The target was the H15 domain of histone H1C from Chironomus tentans, the globular part of a linker histone. The site comprised helical surfaces and neighbouring loops, including both ends of the domain.

Target sequence: THPPVSEMVFNAVKTLKERGGSSLQAIKKFLIAQYKVDVDKLDTFIKKYLKSAVEKGQLLQTKGKGALGSFKLPA

Starting binder, a 121-residue nanobody: EVQLVESGGGLVQPGGSLTLSCAASGFTFSIYTMAWYRQAPGKKRELVAGITILGLTIYADSVKGRFTISRDNAKNSVYLQMNSLRAEDTAVYYCAAFGFDDDSGRTYDYWGQGTLVTVSS

All structures and binding outcomes described here were computed, not measured. Residues are numbered sequentially along each chain, not by an antibody scheme. The starting nanobody served as the current lead until a swap improved on it.

Round 1 tested L56Y in CDR2, where the leucine lay against target F10 and N11. The variant was predicted to bind worse and was dropped. It could not be placed reliably on the target, so contacts offered no explanation, although tyrosine may have been too bulky.

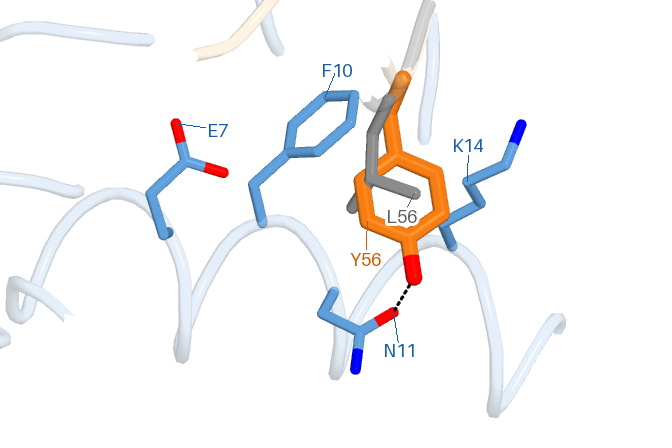
L56Y beside target E7, F10, N11 and K14, with the old side chain gray, the new one orange and target residues blue. Here and below, any dashes link polar atoms that lie close in one sampled model; the text counts only contacts that most of the models share.

Round 2 made I53V in CDR2. The isoleucine touched target P4, and its backbone hydrogen-bonded to target E7. Predicted binding was about the same, and the current lead stayed. Valine kept the backbone bond but lost the P4 contact, which apparently contributed little.

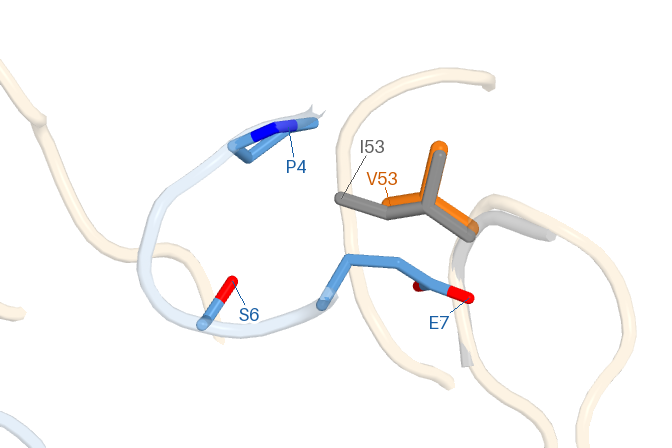
I53V with target P4, S6 and E7.

In round 3, G105F replaced a CDR3 glycine that only grazed target F45 and K48. The swap was expected to hurt greatly and was rejected. No dependable binding geometry emerged. The loop may have lacked room for a ring, or needed the backbone flexibility of glycine.

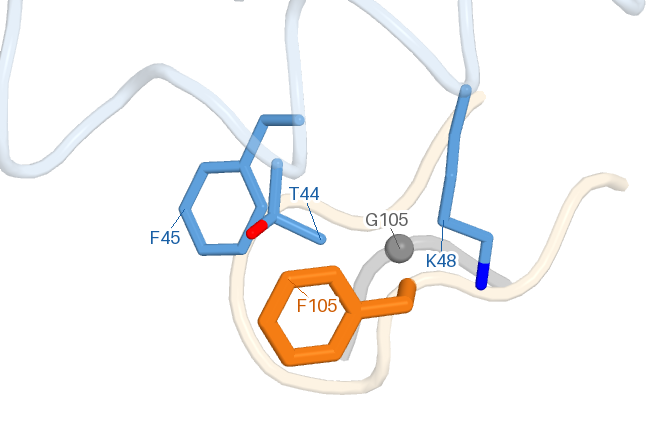
G105F near target T44, F45 and K48.

Round 4 introduced L54R in CDR2, where leucine contacted target P3 and E7 and bonded to E7 through its backbone. The variant was predicted to bind worse and was set aside. Arginine still touched both residues but formed no salt bridge, and the backbone bonds from binder positions 53 and 54 to E7 disappeared. Binder K64 also replaced D61 in bonding to target A75. The long side chain may have displaced the loop, despite a charge complementary to E7.

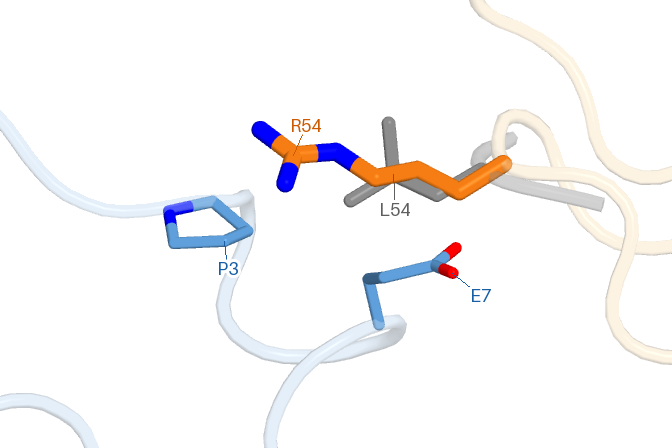
L54R with target P3 and E7.

Round 5 tried D103S at a CDR3 aspartate in marginal contact with target F45. Predicted binding was essentially unchanged, and the swap was not kept. Serine was equally peripheral, suggesting that the charge mattered little. The backbone bond between binder D61 and target A75 was lost without evident cost.

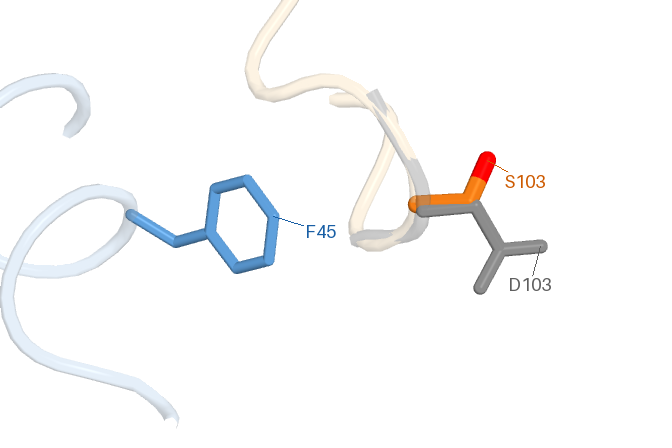
D103S beside target F45.

Round 6 made G99L at a CDR3 glycine with no persistent target contact. This design was predicted to bind far better and became the current lead. Leucine made no lasting contact either, and binder I53 lost its backbone bond to target E7, so the contacts did not explain the gain. Leucine may have stiffened the loop or packed within the nanobody, steadying its target-facing neighbours F98 and F100.

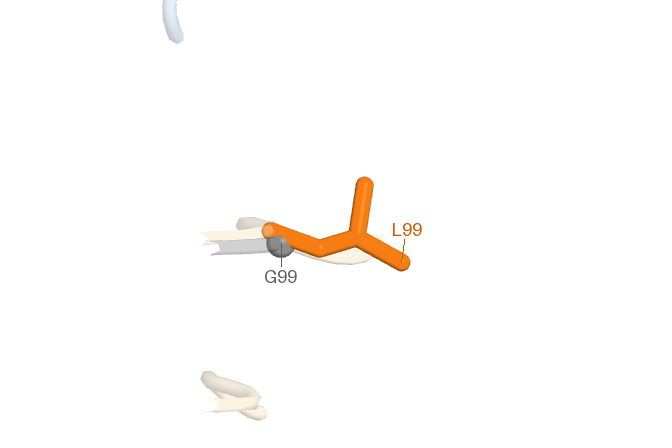
G99L, with no target residue near enough to be drawn.

Round 7 repeated I53V on the new background, where the isoleucine still rested on target P4. The swap was expected to make little difference, and isoleucine was retained. Valine only brushed target E7, while binder L47 gained contact with target Q58. The P4 contact at this position again appeared dispensable.

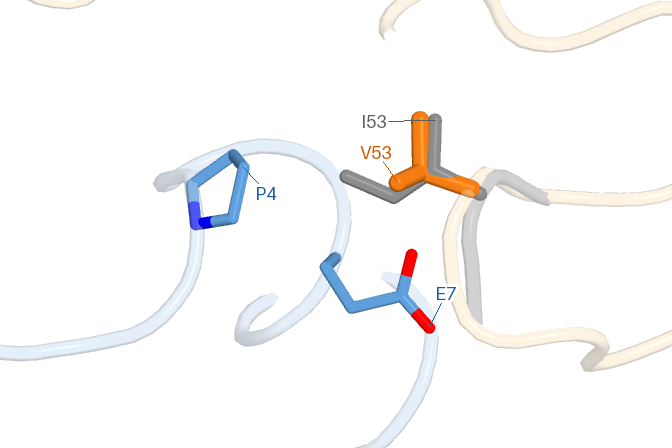
I53V near target P4 and E7.

In round 8, D102Y replaced a CDR3 aspartate that sat against target P4 and V5 and hydrogen-bonded to the V5 backbone. The variant was predicted to bind far worse and was discarded. Its position on the target was uncertain. A carboxylate suits the exposed backbone amides at the start of a helix, and a large aromatic side chain probably could not fill that role.

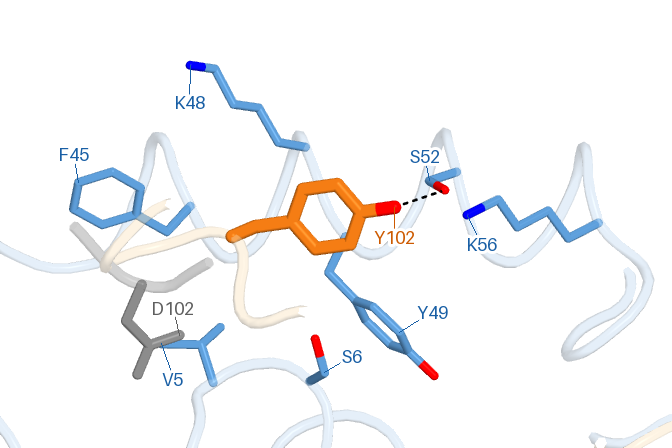
D102Y with target residues including V5, S6, F45 and Y49.

Round 9 tested L54S, removing the leucine that lay against target P3 and E7. The swap was expected to help slightly and joined G99L in the current lead. Serine gave up that packing and hydrogen-bonded to E7. A small hydroxyl group plausibly suited the glutamate somewhat better than either leucine or the much longer arginine.

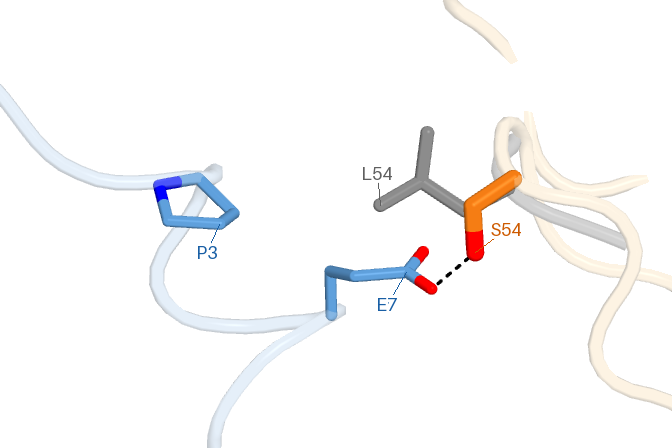
L54S beside target P3 and E7.

Round 10 made F100L in CDR3, where the ring nestled among target V5, F45, K48 and Y49. Predicted binding held about level, and phenylalanine stayed. Leucine reached only K48 and Y49, but binder Y37 gained packing against target K56, and the binder G105 backbone bonded to K48. These additions may have offset the smaller hydrophobic contact.

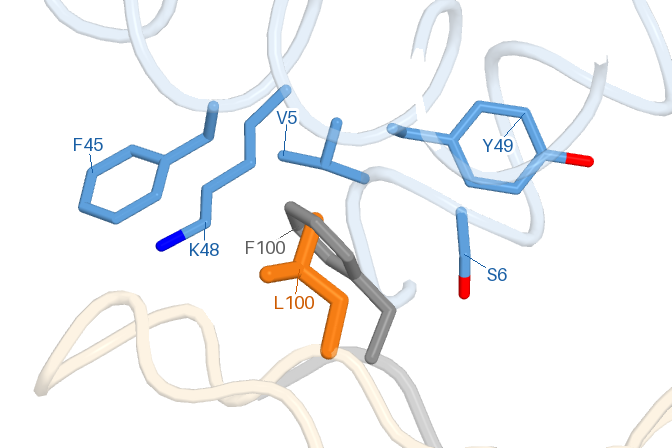
F100L among target V5, S6, F45, K48 and Y49.

Round 11 tried L56I at the CDR2 leucine touching target F10 and N11. The variant was predicted to bind worse and was not adopted. Isoleucine kept both contacts and added target K14, while binder F100 lost target V5. Branching next to the backbone may have strained the loop, outweighing the added contact.

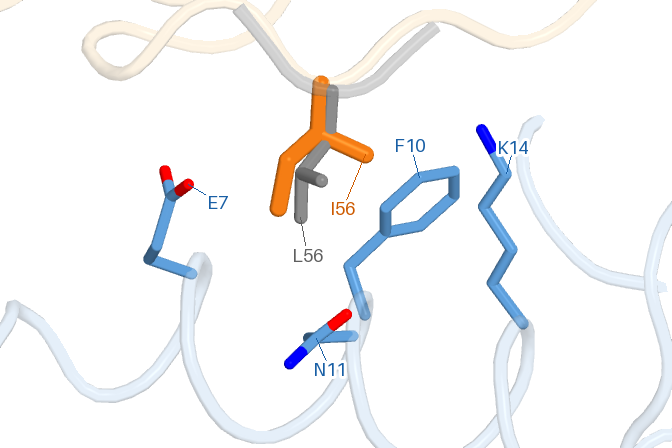
L56I with target E7, F10, N11 and K14.

In round 12, T107H changed a CDR3 threonine that skimmed target S52 and K56. The swap was expected to hurt, so threonine remained. Histidine packed against S52 and hydrogen-bonded to it, and the binder G105 backbone bonded to target K48, but binder F100 lost target V5. Accommodating the ring may have shifted CDR3 at a cost the new bonds did not repay.

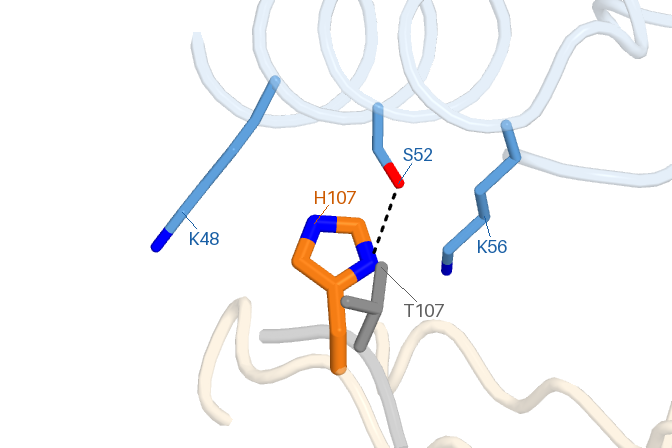
T107H near target K48, S52 and K56.

Round 13 made I58V in CDR2, where isoleucine met the hydrophobic patch of target F10, L73 and P74. The design was predicted to bind better and became the current lead. Valine touched the same residues, so the contacts gave no clear reason. With one carbon fewer, it may have fitted with less crowding.

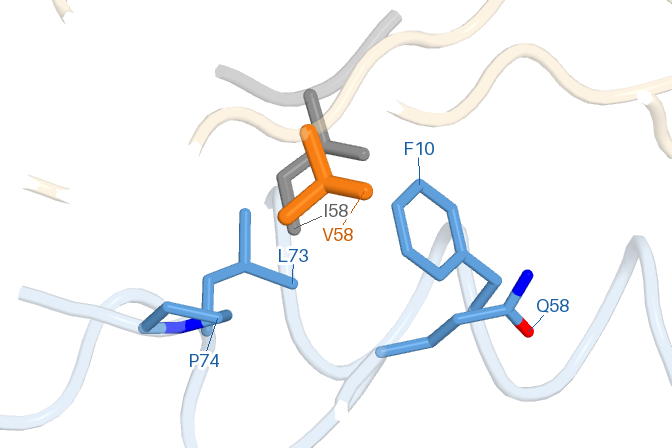
I58V with target F10, Q58, L73 and P74.

Round 14 returned to L56I, with the leucine now contacting target F10, N11 and K14. The variant was predicted to bind far worse and was rejected. Isoleucine retained those partners, but binder L47 lost target Q58. Together with the earlier tyrosine and isoleucine results, this suggested that the position depended on the shape of leucine as well as its hydrophobicity.

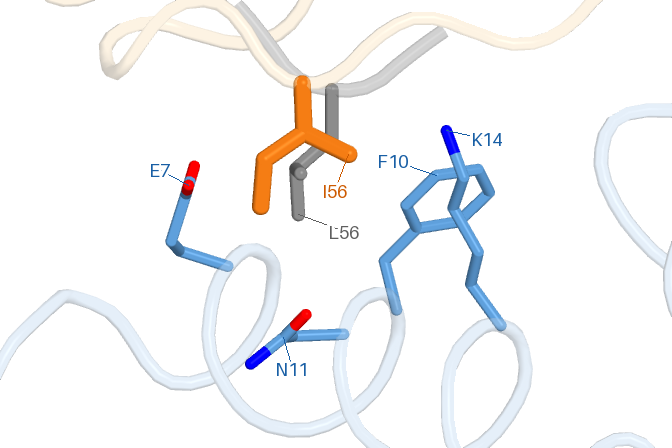
L56I beside target E7, F10, N11 and K14.

Round 15 tested the reversion S54L, removing the serine that hydrogen-bonded to target E7. It was expected to hurt slightly, and serine was kept. Leucine packed against E7, and the backbones of binder residues 53 and 54 bonded to it. Binder Y37 and K64 also gained interactions with target K56 and A75, respectively. Despite these additions, the result agreed with round 9 in suggesting a mild preference for a small polar residue.

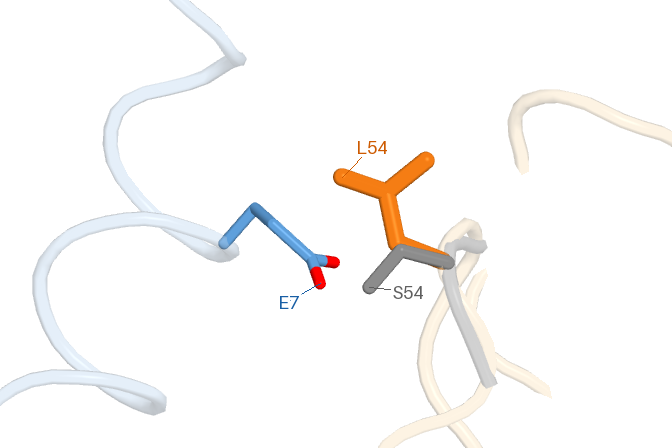
S54L next to target E7.

In round 16, G105Y replaced the CDR3 glycine lying at the fringe of target F45 and K48. The variant was predicted to bind worse and was dropped. Tyrosine leaned on F45 and bonded to K48 through its backbone. Binder F100 traded target V5 for S52, and binder D102 reached F45. As with phenylalanine, a ring here probably disturbed a loop shape that glycine allowed.

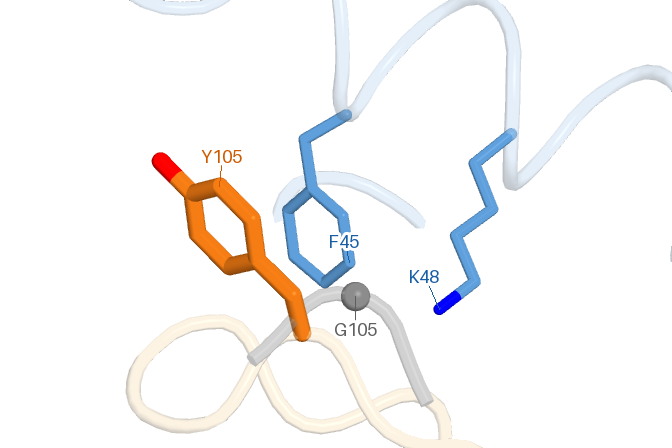
G105Y with target F45 and K48.

Round 17 made V58T at the valine resting on target F10, L73 and P74. The swap was expected to hurt, and the current lead stood. Threonine kept only F10. Binder L47 and F100 lost target Q58 and V5, respectively, while binder F98 reached Q58 and binder K64 bonded to target A75. Because threonine is close to valine in size, the likely cause was a hydroxyl facing a nonpolar patch.

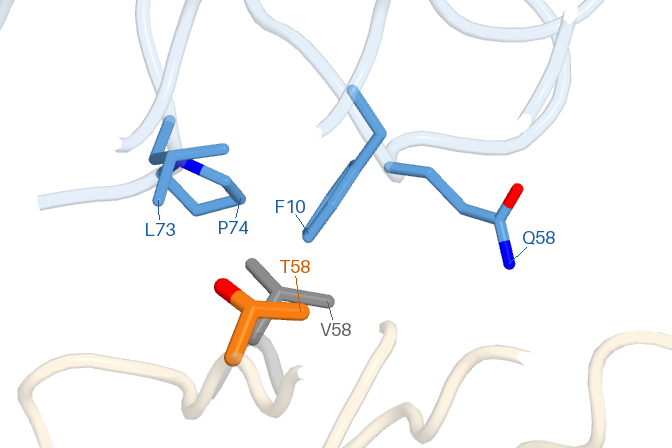
V58T near target F10, Q58, L73 and P74.

The best design overall was L54S+I58V+G99L. It was predicted to bind far better than the starting nanobody, and its interface was modelled with confidence.

Final sequence: EVQLVESGGGLVQPGGSLTLSCAASGFTFSIYTMAWYRQAPGKKRELVAGITISGLTVYADSVKGRFTISRDNAKNSVYLQMNSLRAEDTAVYYCAAFLFDDDSGRTYDYWGQGTLVTVSS

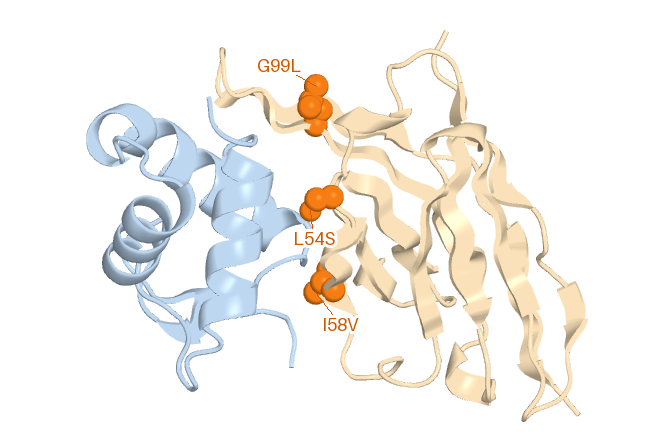
The whole final complex, with the target pale blue, the binder pale orange and the side chains of L54S+I58V+G99L as orange spheres.

In CDR2, the predictions favored closely fitted aliphatic side chains around target F10: leucine at binder position 56, also reaching target N11 and K14, and valine at 58, also reaching target L73 and P74. Target E7 was met by small hydroxyl-bearing residues, binder T52 and S54, although the advantage of serine was slight. In CDR3, they favored aspartate at 102 against the target V5 backbone, glycine at 105, and leucine at 99 despite its lack of steady target contact. Either phenylalanine or leucine served at 100, beside target K48 and Y49, and positions 53 and 103 tolerated the smaller residues tried. Binder Y37, F98 and D109 engaged target K56 through a hydrogen bond, packing and a salt bridge, but like T52 they were never varied.

The predictions disfavored aromatic rings at binder positions 56, 102 and 105, histidine at 107, arginine at 54, isoleucine at 56 and polar threonine at 58. Several of these swaps added contacts yet lowered predicted binding, so matching shape and polarity appeared to matter more than touching more of the target.